User: The target is the RNA-binding protein KhpA, from candidate-phyla bacteria: MEDLLKYILEQIASSPEKIKVERSDEEAATVFTINAKDEDKGKIIGKGGKNIKAIRDIVSIIARKENKRVFLKVE

The starting nanobody is: QVQLVESGGALVQPGGSLRLSCAASGFISSDAYMRWYRQAPGKEREWVAGMGDRDGTTSYEDSVKGRFTISRDDARNTVYLQMNSLKPEDTAVYYCNVLEYIDYWGQGTQVTVSS

Structure prediction before any mutation:
Amino acid sequence: MEDLLKYILEQIASSPEKIKVERSDEEAATVFTINAKDEDKGKIIGKGGKNIKAIRDIVSIIARKENKRVFLKVE
Amino acid sequence: QVQLVESGGALVQPGGSLRLSCAASGFISSDAYMRWYRQAPGKEREWVAGMGDRDGTTSYEDSVKGRFTISRDDARNTVYLQMNSLKPEDTAVYYCNVLEYIDYWGQGTQVTVSS
Repeated sequence: MEDLLKYILEQIASSPEKIKVERSDEEAATVFTINAKDEDKGKIIGKGGKNIKAIRDIVSIIARKENKRVFLKVE
Repeated sequence: QVQLVESGGALVQPGGSLRLSCAASGFISSDAYMRWYRQAPGKEREWVAGMGDRDGTTSYEDSVKGRFTISRDDARNTVYLQMNSLKPEDTAVYYCNVLEYIDYWGQGTQVTVSS
């Protein structure tokens, strides 16, 4: 999951080398914290959050095997 | 933009019950991750409970399992924390948190459990 998320973000970003992903596990949820250059945050989120929601949906398909919900946070 | 307001904190005796409410102003997606945190004096804020989505999947910190229940009422745009069998170590400021792609935090409500 983390590798897929990072791959997608790197394809969107102008500065892919600045993409960092941190994983935090809770009992029934996994939260990925995304750090990116300020100019890339808008691209990752998209208008009205459309991009970040689509990215979450893709990653969540992979996460179904772990019976955990995936959430994305942009810092 | 979402604003969160907690209420329901009070002084109670050990063994008592409280229900905390977190009212949201603004739209909360059905996909939002809703959480309760608490911070006792001199300690770091700690996660207490989470509710992942509309399927009702919930999770709890070990010390509150079986005593606390997180729930939501979509019609009222409100998240609840039912706290039963309260203990003095549950004394803290309780914070509501909603995560879509950024964190939204309430200002907190004080719960004091005193013998």

Where do they meet?

Expert: Numbering is sequential along each chain. The binder's Tyr33, Arg35 and Trp47 converge on target loop residue Glu26, CDR2 reaches target Arg69, and CDR3 lies along the target strand bearing Lys73 and Val74. All structures and outcomes come from a model's assessment of the interface, computed rather than measured.

User: What does Y33I+T58F do?

Expert: It ranks far worse, with no reliable placement on the target. In CDR1, Tyr33 hydrogen-bonds to target Glu26 and rests against Ala29, Val31 and Phe71, while Thr58 in CDR2 has no stable partner. Losing the ring and hydroxyl may be responsible, but neither substitution is isolated.

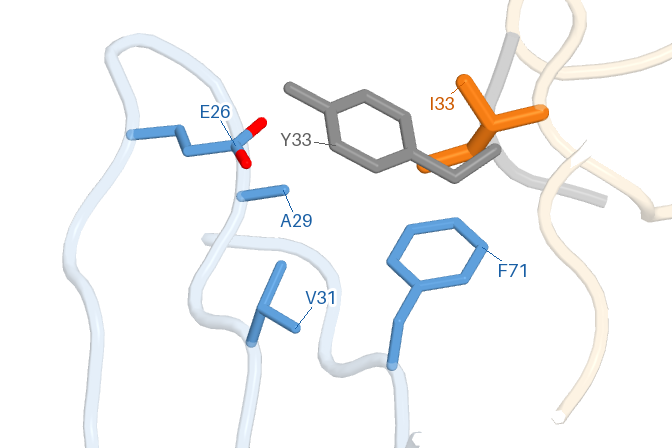
Y33I beside target Glu26, Val31 and Phe71, with the old side chain gray, the new one orange and target residues blue. Dashes in these pictures mark polar contacts in a single prediction; only those that persist from model to model count as bonds in the text.

User: And D53N?

Expert: The modelled interface improves, and this becomes the parent sequence. The neutral amide gives up CDR2's salt bridge to target Arg69, and binder Leu99 leaves target Val31, so the contacts do not explain the gain.

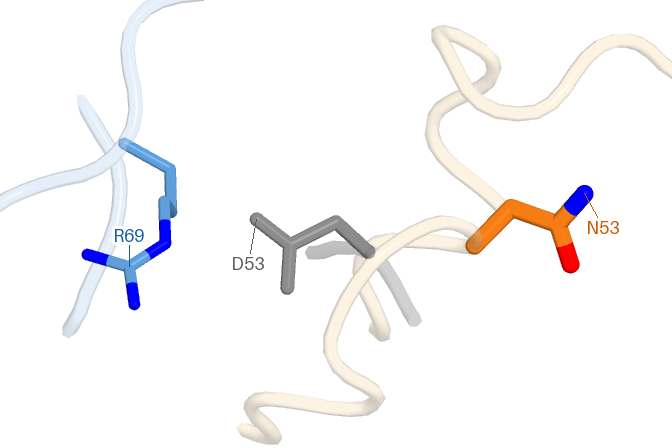
D53N beside target Arg69.

User: How does R35Y+I102A fare?

Expert: It is predicted to be severely damaging, leaving the binding mode uncertain. Tyrosine cannot reproduce the salt bridge from CDR1's Arg35 to target Glu26. That seems the likelier cause, since Ile102 in CDR3 only grazes target Val74.

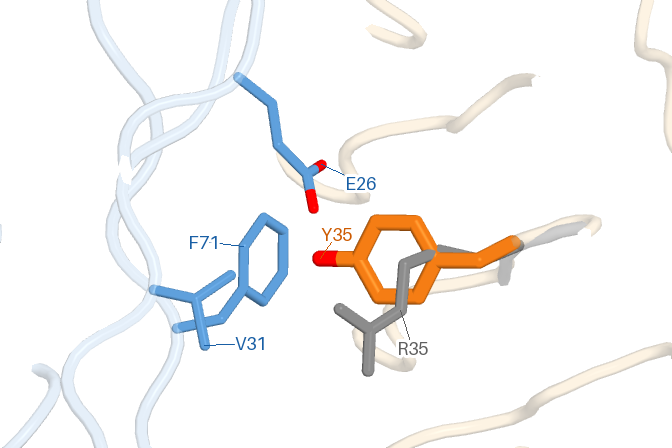
R35Y overlaid on the parent's pose, near target Glu26, Val31 and Phe71.

User: What about L99P+Y101W in CDR3?

Expert: The modelled interface deteriorates sharply, and no dependable arrangement emerges. Binder Leu99 lies against target Lys73, while binder Tyr101 touches target Ile52 and forms a backbone hydrogen bond with Val74. Proline's constrained backbone or tryptophan's bulk could upset that pairing.

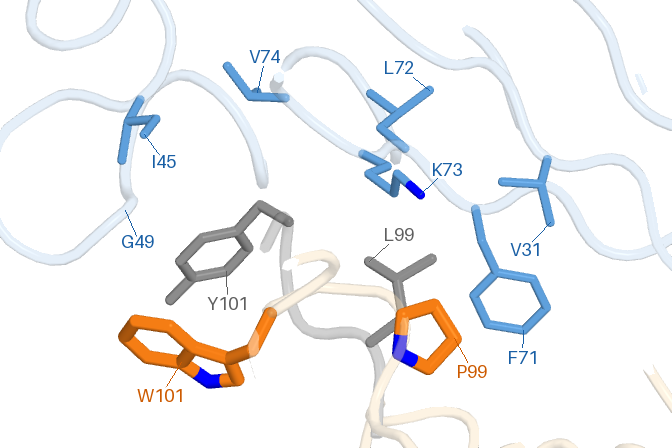
L99P+Y101W overlaid on the parent's pose, near target Ile45, Lys73 and Val74.

User: What happens with G52Y+Y101R?

Expert: This trial ranks worse. In CDR2, Tyr52 adds a hydrogen bond to target Arg56 and packing against Arg69 and Phe71. Binder Arg101 keeps the backbone bond and reaches target Ile45. However, binder Tyr33 loses target Val31, and binder Asp103 approaches the similarly charged target Glu75. Those costs, or placing a charge among isoleucines, may outweigh the additions.

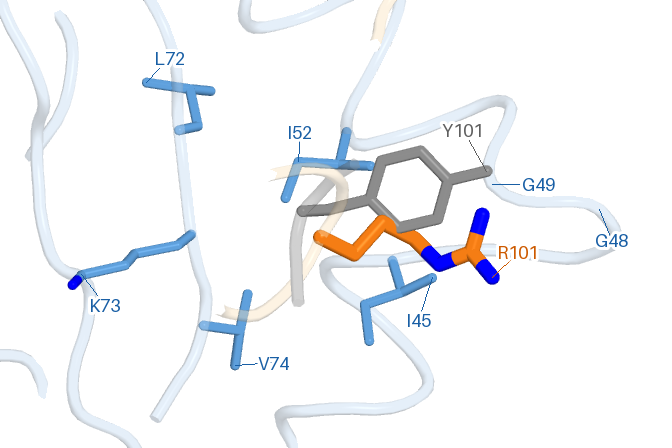
Y101R beside target Ile45, Ile52 and Val74.

User: And L99Y+Y101H?

Expert: It ranks far worse, and the model cannot place the nanobody with confidence. A bulkier residue replaces the leucine against target Lys73, and a smaller, more polar ring replaces the tyrosine against target Ile52. Either could unsettle CDR3.

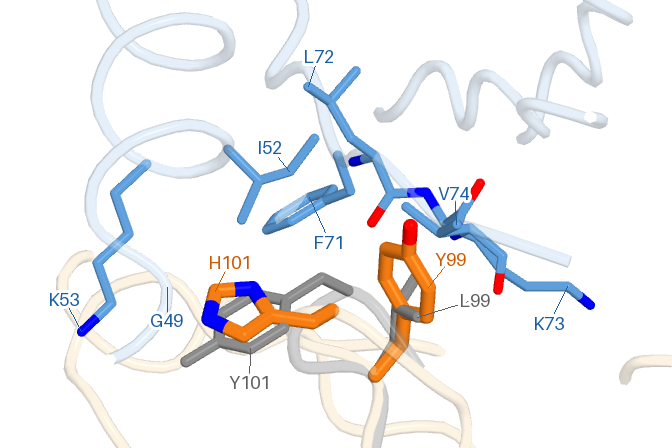
L99Y+Y101H overlaid on the parent's pose, near target Ile52, Lys73 and Val74.

User: What does Y101V do alone?

Expert: It is predicted to be damaging. Valine keeps the backbone bond to target Val74 but trades contact with Ile52 for Ile45 and Val74, while binder Arg54 nears the positive target Arg69. The side chain appears to matter, perhaps because tyrosine fits better against the target helix.

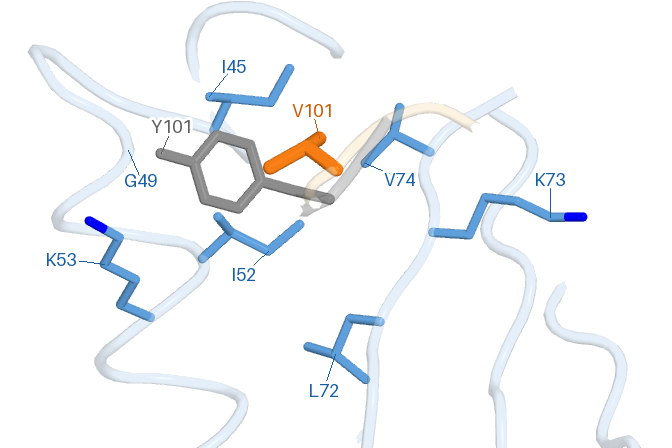
Y101V beside target Ile45, Ile52 and Val74.

User: How about S59D+Y101N?

Expert: The modelled interface deteriorates greatly, with no trustworthy geometry. Ser59 in CDR2 sits against target Glu27 and Ala28, where aspartate could be repelled. Asparagine also removes the binder's ring beside target Ile52, so both substitutions may contribute.

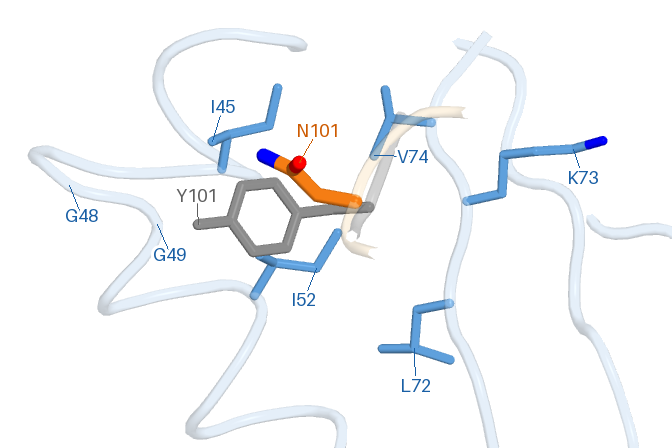
Y101N beside target Ile45, Ile52 and Val74.

User: And R35M+D103Y?

Expert: The pair ranks far worse and yields no convincing complex. It removes the charges behind the salt bridges from binder Arg35 to target Glu26 and from CDR3's Asp103 to target Lys73. Either loss could matter.

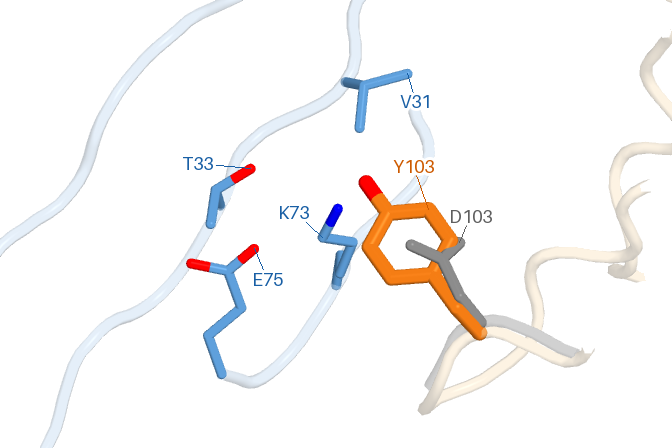
D103Y overlaid on the parent's pose, near target Lys73 and Glu75.

User: What does G52A+R54D do in CDR2?

Expert: It is predicted to be strongly advantageous and becomes the parent sequence. Binder Arg54 sits near the positive target Arg56, whereas Asp54 forms a salt bridge with target Arg69. Binder Ala52 only brushes target Arg69 and Phe71. Nearby, binder Thr57 settles against Arg69, and binder Ser59 hydrogen-bonds to the target backbone at Glu27 and Ala28. Matching this basic patch with an acid is a plausible explanation, though alanine's share cannot be separated.

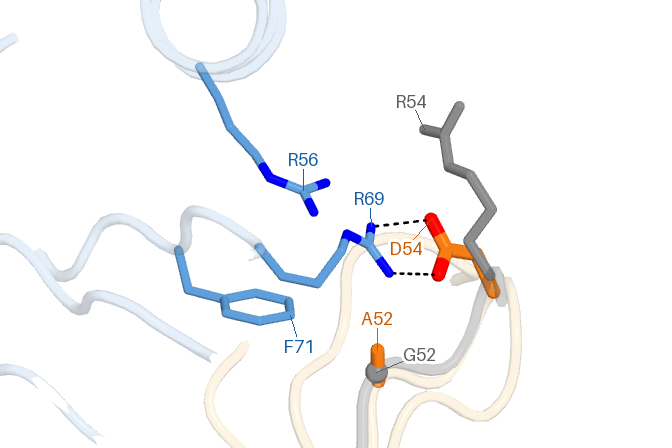
G52A+R54D beside target Arg56, Arg69 and Phe71.

User: What about L99V?

Expert: It is predicted to be tolerated, ranking about the same, and the parent sequence keeps leucine. Valine still rests against target Lys73, suggesting that a smaller aliphatic side chain suffices.

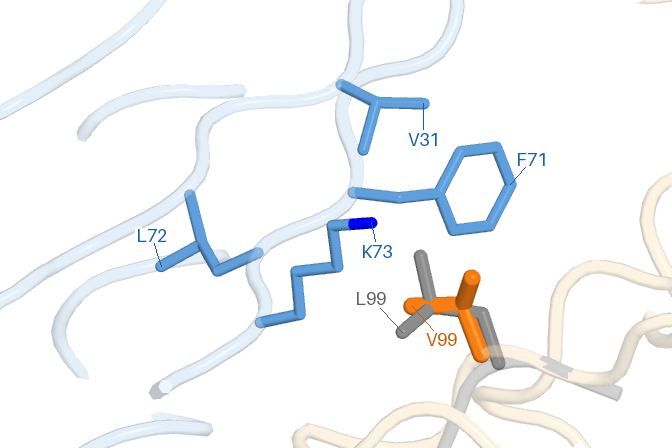
L99V beside target Val31 and Lys73.

User: How does R35W+I102Y fare?

Expert: It ranks far worse, with the nanobody's position unresolved. The binder again loses its positive partner for target Glu26, although a larger residue near target Val74 could also interfere.

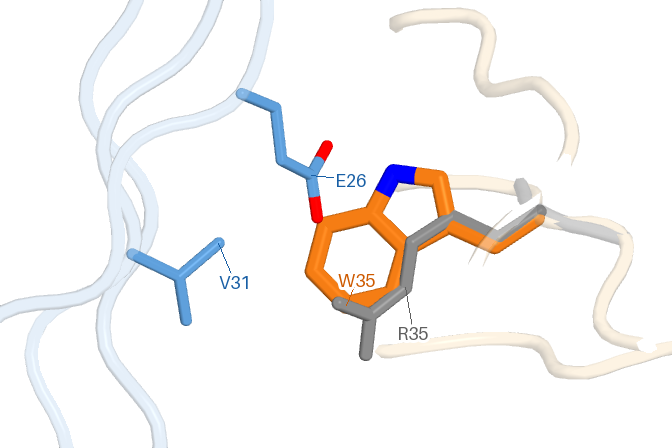
R35W overlaid on the parent's pose, near target Glu26 and Val31.

User: And A52W?

Expert: This substitution is predicted to be highly damaging, leaving no credible placement. Tryptophan may crowd the space beside target Arg69 and Phe71. Tyrosine does fit there in an earlier, lower-ranking variant, so ring shape or the surrounding loop may matter as well as size.

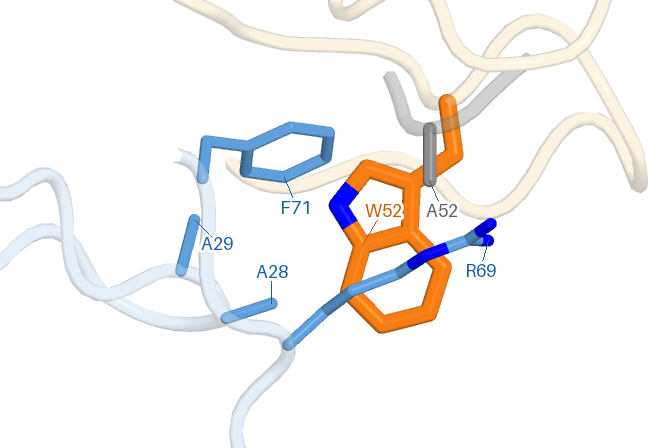
A52W beside target Ala28, Ala29, Arg69 and Phe71.

User: What happens with Y33D+I102W?

Expert: The modelled interface deteriorates severely, and no clear binding mode remains. Aspartate removes the ring against target Val31 and Phe71 and could repel target Glu26. Tryptophan's bulk near target Val74 may add to the cost.

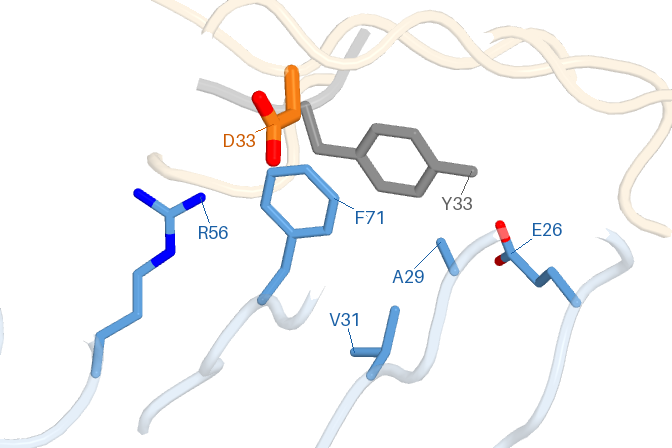
Y33D overlaid on the parent's pose, near target Glu26, Val31 and Phe71.

User: How about E100D+D103E in CDR3?

Expert: It ranks better and becomes the parent sequence. Binder position 100 has no lasting target contact with either side chain. The longer Glu103 keeps the salt bridge to target Lys73, despite lying near the negative target Glu75, and binder Ala52 now rests against target Phe71. A subtle adjustment of fit is possible, but the contacts offer no clear explanation.

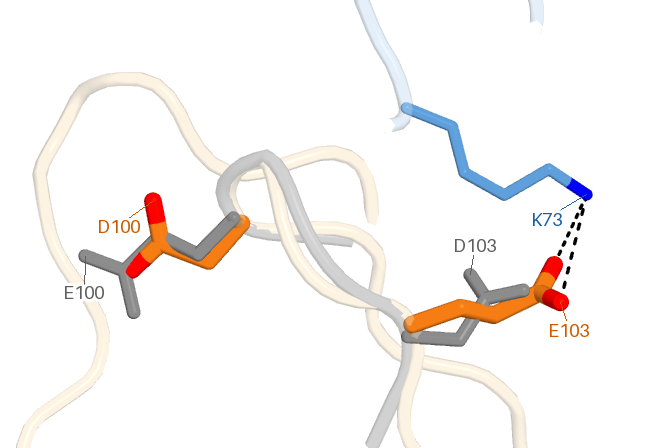
E100D+D103E with target Lys73.

User: And Y33H+R35I?

Expert: The pair is predicted to be very damaging, and the complex becomes uncertain. Both CDR1 partners of target Glu26 change together: isoleucine cannot form the salt bridge, and histidine may lack tyrosine's reach and packing surface.

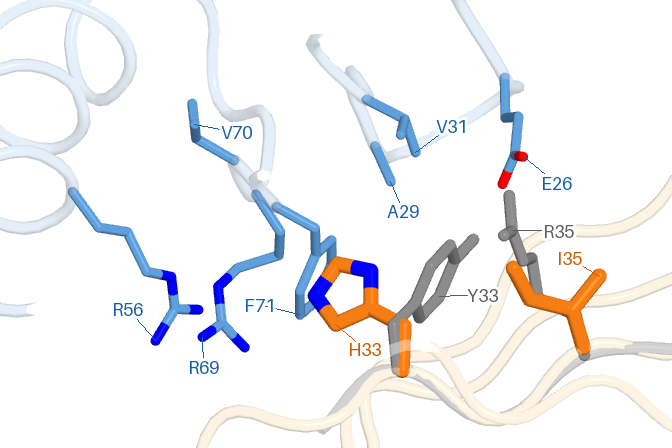
Y33H+R35I overlaid on the parent's pose, near target Glu26, Val31 and Phe71.

User: What does T57V+D100Q do?

Expert: It ranks worse. Binder Val57 loses threonine's contact with target Arg69, binder Ala52 loosens from target Phe71, and binder Ser59 loses its hydrogen bonds to the target backbone. Threonine's hydroxyl may help organize CDR2, though removing the charge at binder position 100 could matter even without direct contact.

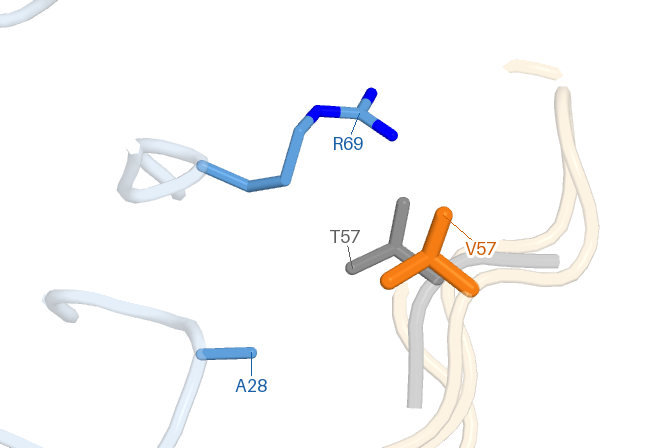
T57V beside target Ala28 and Arg69.

User: Which design is best overall?

Expert: The one carrying G52A+D53N+R54D+E100D+D103E, which ranks far better than the start and has a confidently predicted interface: QVQLVESGGALVQPGGSLRLSCAASGFISSDAYMRWYRQAPGKEREWVAGMANDDGTTSYEDSVKGRFTISRDDARNTVYLQMNSLKPEDTAVYYCNVLDYIEYWGQGTQVTVSS

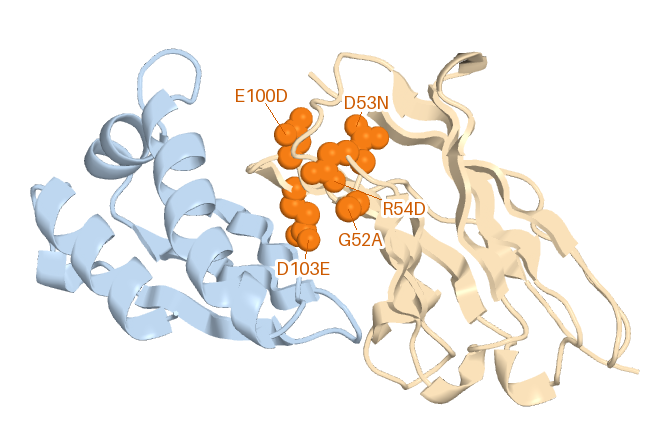
The final complex, with the target pale blue, the binder pale orange and side chains that differ from the start as orange spheres.

User: What does this target want from a binder?

Expert: The predictions favor surrounding target Glu26 with the binder's aromatic hydrogen-bond donors, Tyr33 and Trp47, and its positive Arg35. Every trial replacing Tyr33 or Arg35 ranks far worse, although each involves two substitutions. Binder Ser59, Tyr60 and Lys65 hold the adjoining target loop around Glu27.

In CDR2, they favor a small residue at 52, neutral asparagine at 53, and acids at 54 and 55 facing target Arg69, with Thr57 alongside. Binder Asp31 supplies another acid for target Arg56. In CDR3, they favor leucine or valine at 99 and an acid at 103 against target Lys73, with tyrosine at 101 meeting target Ile52 while its backbone pairs with Val74.

They argue against removing the charged partners of target Glu26 and Lys73, placing large rings at binder position 52, or replacing binder Tyr101.